Researcher: What surface does the binder cover? The target is an FtsK gamma domain-containing protein from Candidatus Saccharibacteria, and the binder is a nanobody.

Target sequence: MVAQPVQLDGKGGVVMDLSEGGDDKFKDAVRVVVERRKASTSMLQTRLGIGYQRAARIIEEMEERGIIGPQNGSKPRDVLISSPEELDELLAES

Starting nanobody: QVQLQESGGGLVQAGGSLRLSCTASGRLFRLFALGWFRQAPGKEREFVATVGWSGDSADYADSVKGRFTISRDNAKNTVYLQMNSLKPEDTAVYYCAARHPLGPKRDYDYDYWGQGTQVTVSS

Backbone model:
């Protein structure tokens, strides 16, 4: 289950402003992926204690945000943040 | 911290072309989503185009599809807007914007903005 959205006002508009970009484990998941150089639903399930669909949605969001590359056939997805140091620098700017 | 500076605006006749550039400062520019927005006098700022970190994904407002192309060159810390078949309705201040990859997921609410460049399309 994704993080709960800000309440829609009932007029059909999107008023969503999700603090922290949705799932509250998202930043922890990014750190695991960067440290392990691996973007895997099973790894996120194990490391974060979350279910398969939640891990899968986190992986999809990482791809949408450019944190990991797309599915690459049988090859591993690229992890586009180069190091934990680069992740720390990025987080300090947010 | 990202700082953005637009250039390339000017006066052009209808049917003409312009290429806007936006140069970014910051070490991690390659990881940010980038976009162009515009604001005509007396109107609200509106979305024009966005491009993901790799340049492989782009999205456009319906009013500019087929005429405008967004692209990025991460080696030069630059995003471009190629504007073809310009119409007087395209007259506006054009703003470059950047979205942090780990920031909140919000439509049309980018984290960093340039000062804008004027585009004027004469009939």
């Amino acid at each position: 289950m994704v993080a709960q959205p800000v309440q829609l006002d009932g007029k059909g508009g999107v008023v969503m402003d999700l603090s922290e970009g949705g799932d509250d484990k998202f930043k922890d998941a990014v750190r695991v992926v960067v440290e392990r150089r691996k973007a895997s639903t099973s790894m996120l399930q194990t490391r974060l204690g979350i279910g398969y669909q939640r891990a899968a949605r986190i992986i999809e969001e990482m791809e949408e945000r450019g944190i990991i590359g797309p599915q690459n056939g049988s090859k591993p997805r690229d992890v586009l943040i180069s190091s934990p140091e680069e992740l720390d620098e990025l987080l300090a700017e947010s | 911290q990202v700082q953005l500076q637009e250039s390339g605006g000017g006066l052009v006749q209808a049917g003409g072309s312009l290429r806007l550039s936006c140069t970014a400062s910051g070490r991690l520019f390659r990881l940010f989503a980038l976009g162009w927005f515009r604001q005509a006098p007396g109107k609200e700022r509106e979305f024009v185009a966005t491009v993901g970190w790799s340049g492989d994904s782009a999205d456009y407002a319906d009013s500019v599809k087929g005429r405008f192309t967004i692209s990025r060159d991460n080696a030069k810390n630059t995003v471009y807007l190629q504007m073809n078949s310009l119409k007087p309705e395209d007259t506006a201040v054009y703003y470059c914007a950047a979205r942090h990859p780990l920031g909140p997921k919000r439509d049309y609410d980018y984290d960093y903005w340039g000062q804008g460049t004027q585009v004027t399309v004469s009939s």

Modeller: It covers a largely helical patch where hydrophobic target residues, including V30, L80, L90 and L91, lie alongside R65 and the acidic E64, E86, E89 and E93. Numbering is sequential along each chain, with no antibody scheme. Every structure and outcome here is computed, and none comes from a measurement.

Researcher: The first step pairs R27N with L28K in CDR1. I can only afford edits that improve binding. Do these qualify?

Modeller: They don't; predicted binding is flat. Position 27 loses its salt bridge to target E89, while K28 forms one with target E93 and still rests against E86 and L90. One bridge may offset the other. The starting sequence remains the working design.

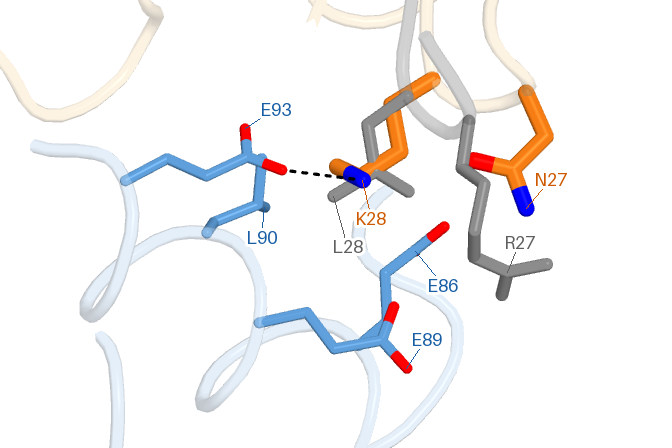
R27N and L28K near target E86, E89, L90 and E93, with old side chains gray, new ones orange and target residues blue. Dashes in these pictures mark polar contacts in a single prediction; some don't hold up in repeat predictions, and the text doesn't count them.

Researcher: Is G103L, in CDR3, harmful or helpful?

Modeller: Harmful, by prediction, so glycine stays. Leucine keeps the backbone hydrogen bond to target R65 and reaches target S94, while binder K105 loses contact with target G21. Those small changes don't clearly explain the loss.

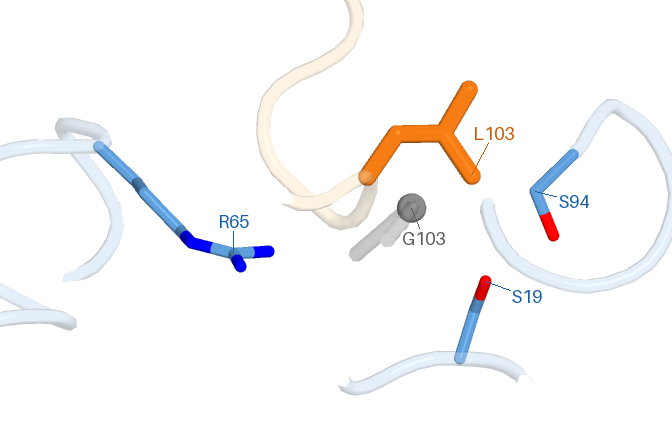
G103L with target S19, R65 and S94.

Researcher: What's the likely effect of F32Y in CDR1 with H100D and D111Q in CDR3?

Modeller: Likely a loss in binding, so none is kept. Binder H100 hydrogen-bonds to the backbone of target L90 and lies against L90, E93 and S94. Aspartate loses most of that, and the pose shifts. Binder Y32 only grazes the target, and position 111 has no stable contact either way. A negative charge near target E93 is a plausible cause, though it isn't isolated.

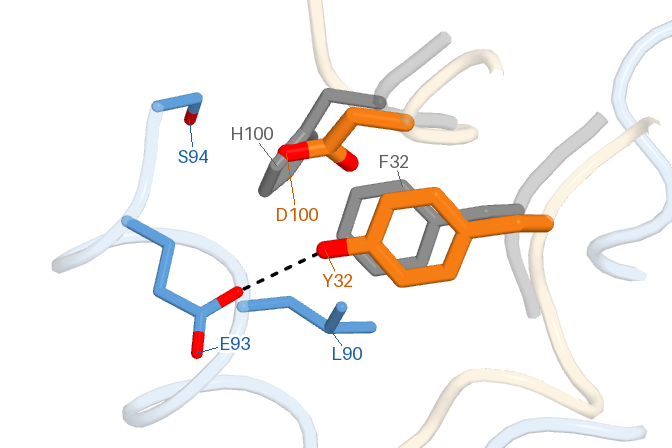
H100D and F32Y with target L90, E93 and S94.

Researcher: Should I worry that R106K in CDR3 might wreck binding?

Modeller: No, it is predicted to leave binding alone. Arginine brushes target M16 and D17, and lysine brushes target E20, so a peripheral positive charge is conserved. The working design keeps arginine.

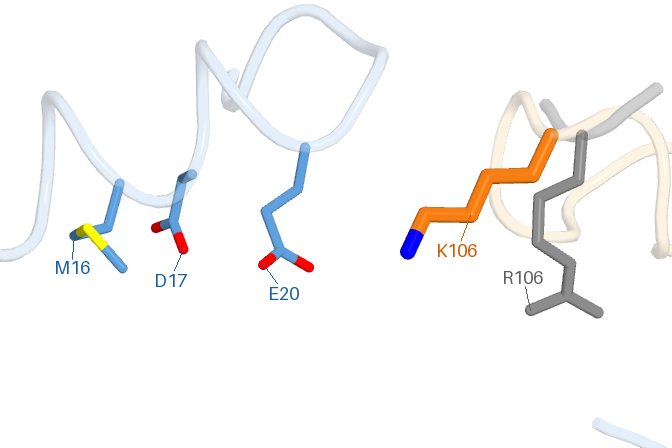
R106K with target M16, D17 and E20.

Researcher: What do R27L, G103D and K105T together do to affinity?

Modeller: They sharply reduce predicted affinity and are dropped. The edits remove the side chains that bridge to target E89 and E64 and add an acid, which may suit this acidic surface poorly. No reliable bound arrangement emerges, so I can't describe new contacts.

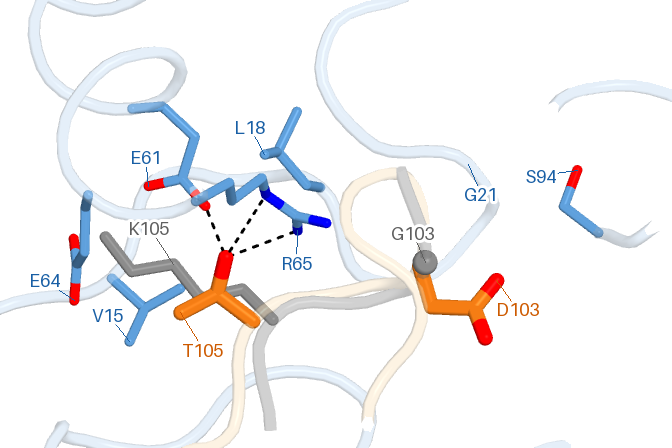
K105T and G103D with target G21, E61, E64 and R65.

Researcher: Can the G52V variant, in CDR2, out-bind the working design?

Modeller: Yes, it is predicted to, and it becomes the working design. Glycine has no lasting contact, whereas valine sits against target R65 and G66, suggesting that a small nonpolar side chain fills unused space. The pose adjusts, bringing binder L31 onto target L80 and I81, although binder H100 and K105 lose their packing with target E93 and G21, respectively.

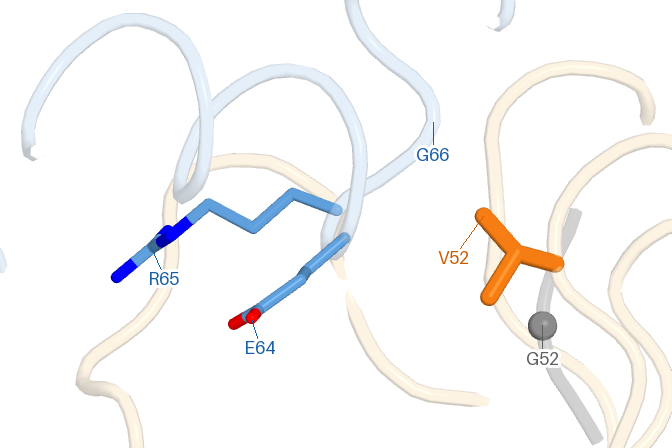
G52V with target E64, R65 and G66.

Researcher: Does L102Q in CDR3 earn a place in my budget?

Modeller: It doesn't; predicted binding falls steeply, and leucine stays. Binder L102 nestles among target V30, L90 and L91, and with glutamine the binder can't be placed reliably. A polar amide probably gives up water there without finding hydrogen-bond partners.

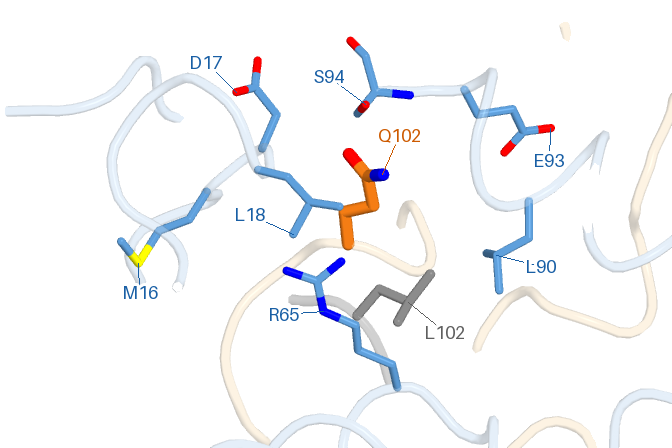
L102Q with target R65, L90, E93 and S94.

Researcher: Is G55N in CDR2, with G103R and K105L in CDR3, harmful or helpful?

Modeller: Helpful, the prediction says, and all three carry forward. In a shifted pose, N55 gains a hydrogen bond to the backbone of target E63 and touches P70, where glycine had no steady contact. L105 trades lysine's salt bridges with target E61 and E64 for packing along E61, E64 and R65, whose side chains have nonpolar stems. Binder R103 keeps its backbone bond to target R65, and binder L102 adds one. No single edit can take the credit.

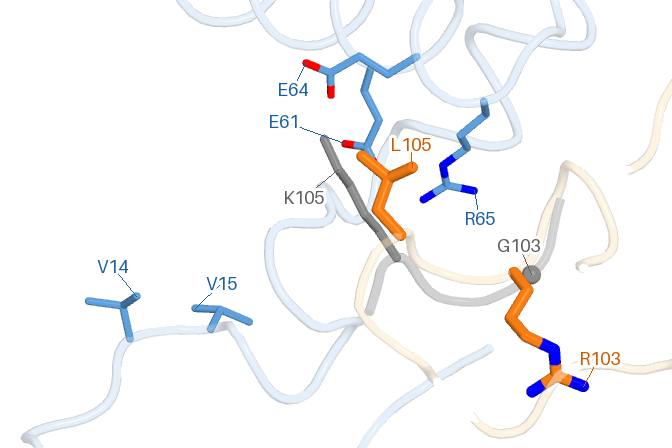
K105L and G103R with target E61, E64 and R65.

Researcher: What should I expect from R27H?

Modeller: Expect no real change. A hydrogen bond to target E89 replaces the salt bridge, perhaps compensating for it, while binder L28 slips off that glutamate. The working design retains R27.

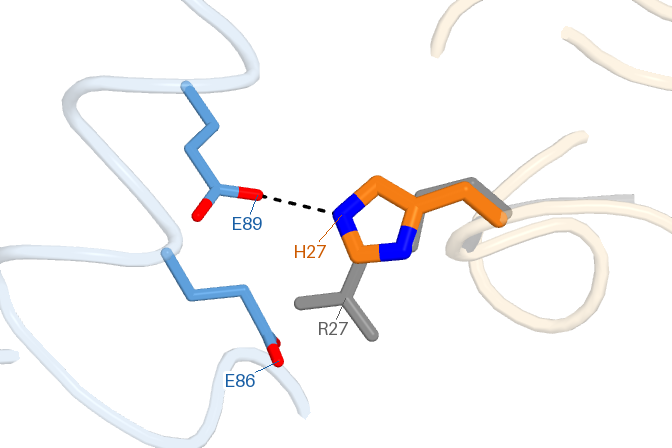
R27H with target E86 and E89.

Researcher: I'm worried R103Y might wreck binding. Should I be?

Modeller: Yes, binding is predicted to worsen greatly, so arginine stays. Tyrosine loses the backbone bond to target R65 and leans on S94. The binder moves, separating its N55 from target P70 and its L105 from target E64. Leucine here also reaches S94 and fares poorly, so bulky hydrophobic side chains may draw the loop out of place.

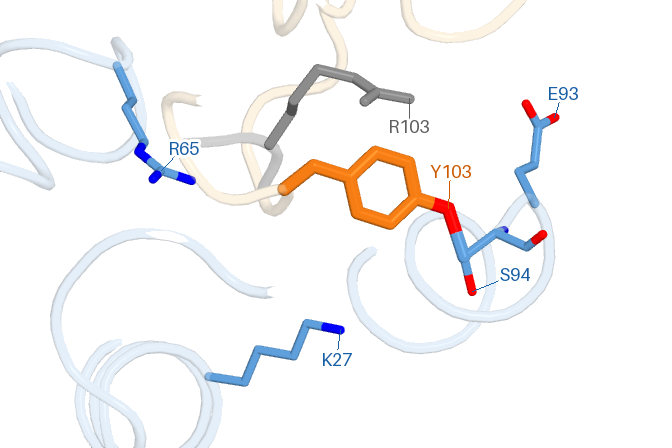
R103Y with target R65, E93 and S94, the old binder laid onto the new pose.

Researcher: What happens to affinity with V52E, L105R and, at the end of CDR3, Y112R?

Modeller: Modelled affinity drops a long way, and the set is discarded. R105 bridges to target E64 in place of leucine's packing, and R112 bridges to target E93 in place of a hydrogen bond. But binder E52 loses valine's fit against target R65 and G66, the pose moves, and binder N55 lets go of target E63 and P70. Extra salt bridges apparently can't replace that fit.

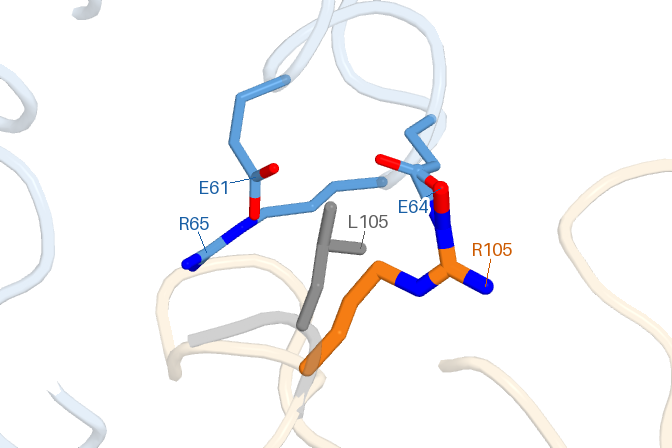
L105R with target E61, E64 and R65.

Researcher: Can P104F, L105E and Y112F, all in CDR3, beat the working design?

Modeller: No, the variant falls short in prediction. F104 lies against target G21, F26 and R65, where proline only skims the surface. However, E105 loses leucine's contacts, possibly repelled by target E61 and E64, and F112 lacks the hydroxyl that bonds to target E93. The pose shifts, and binder L102 loses its backbone bond to target R65.

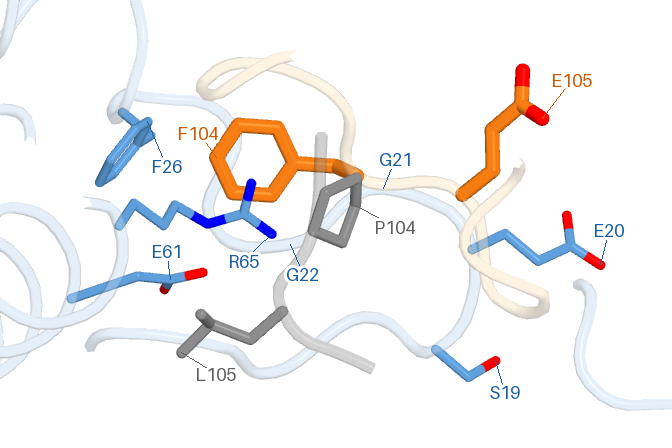
P104F and L105E with target G21, F26, E61 and R65.

Researcher: Does F32L, with P104A and D107Q in CDR3, qualify as an improvement?

Modeller: It doesn't; computed binding goes far down. The three original residues touch the target only lightly. Afterwards A104 meets target D17 and S19, L32 has no stable contact, and Q107 grazes target Q7. The binder repositions, losing V52's packing and N55's hydrogen bond. Perhaps the replaced residues support loop shape, as proline's rigid ring often does.

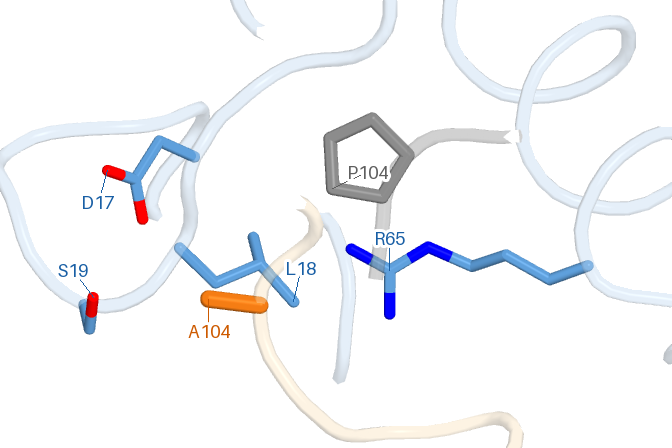
P104A with target D17, S19 and R65, the old binder laid onto the new pose.

Researcher: Do L28N, R106K and D107W help or harm?

Modeller: They harm predicted binding and aren't kept. Binder L28 rests on target E86, E89 and L90, which asparagine scarcely reaches. W107 finds target V15, and position 106 stays free. The shifted pose also costs binder P101 its backbone bond to target R65. Lost packing at 28 may contribute, since lysine there preserves much of it in the neutral first step.

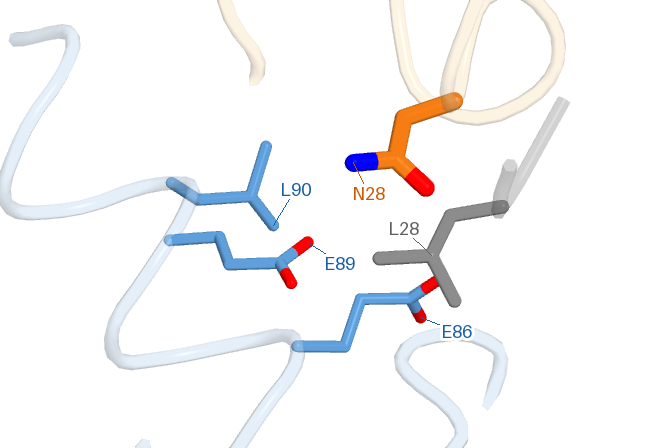
L28N with target E86, E89 and L90.

Researcher: What's the likely effect of V52Q with L105P?

Modeller: A large predicted loss, so the working design stands. Q52 swaps valine's packing for a hydrogen bond to the backbone of target E64. P105 still meets target E64 and R65 but misses E61, and binder N55 loses target E63 and P70. A longer side chain at 52 may displace CDR2, or proline may constrain CDR3.

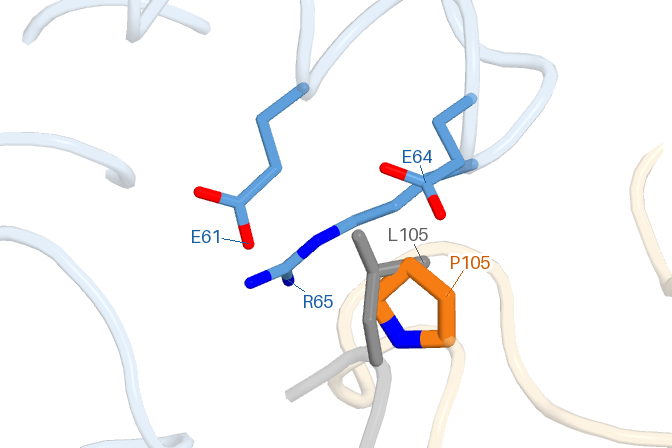
L105P with target E61, E64 and R65.

Researcher: Should I worry about H100N with R106H?

Modeller: No, the pair is expected to enhance binding, and both edits are kept. N100 retains the hydrogen bond to target L90's backbone and the contact with S94, but no longer presses against L90. Binder F32 and L102 now do, as binder L31 leaves it, and L102 also reaches target L87. Position 106 has no steady contact before or after. The smaller, neutral asparagine may let its neighbours settle in, though neither edit is isolated.

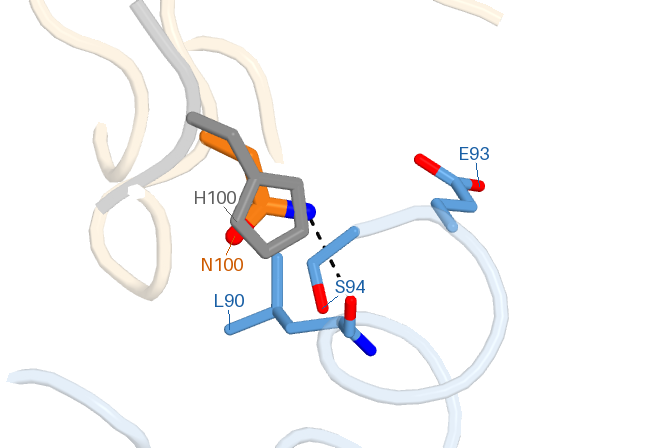
H100N with target L90, E93 and S94.

Researcher: Which design comes out best overall?

Modeller: The one carrying G52V, G55N, H100N, G103R, K105L and R106H. It is predicted to bind far better than the start, with a confidently modelled interface.

Final nanobody: QVQLQESGGGLVQAGGSLRLSCTASGRLFRLFALGWFRQAPGKEREFVATVVWSNDSADYADSVKGRFTISRDNAKNTVYLQMNSLKPEDTAVYYCAARNPLRPLHDYDYDYWGQGTQVTVSS

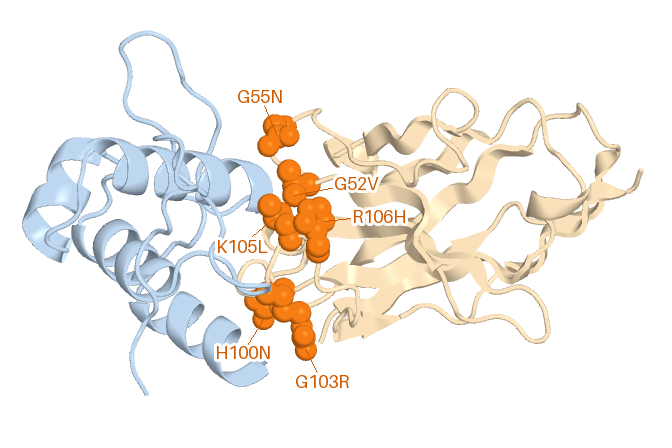
The whole final complex, target pale blue and binder pale orange, with side chains that differ from the start as orange spheres.

Researcher: So what does this target want from a binder?

Modeller: The predictions favor hydrophobic cover of its nonpolar patch: binder L102 against target V30, L87, L90 and L91, supported by binder L28, L31 and F32. They favor a compact nonpolar residue at 52, over target G66, and backbone hydrogen bonds from binder positions 101 to 103 to target R65. Combined edits also support leucine at 105, neutral asparagines at 55 and 100 bonding to the target's backbone, and keeping binder P104 and Y112. Position 27 is more tolerant.

They disfavor polar glutamine at 102 and leucine or tyrosine at 103. Less certainly, they argue against long polar side chains at 52 and acids at 100, 103 or 105. Although the surface is acidic, they don't reward adding salt bridges at the expense of close packing.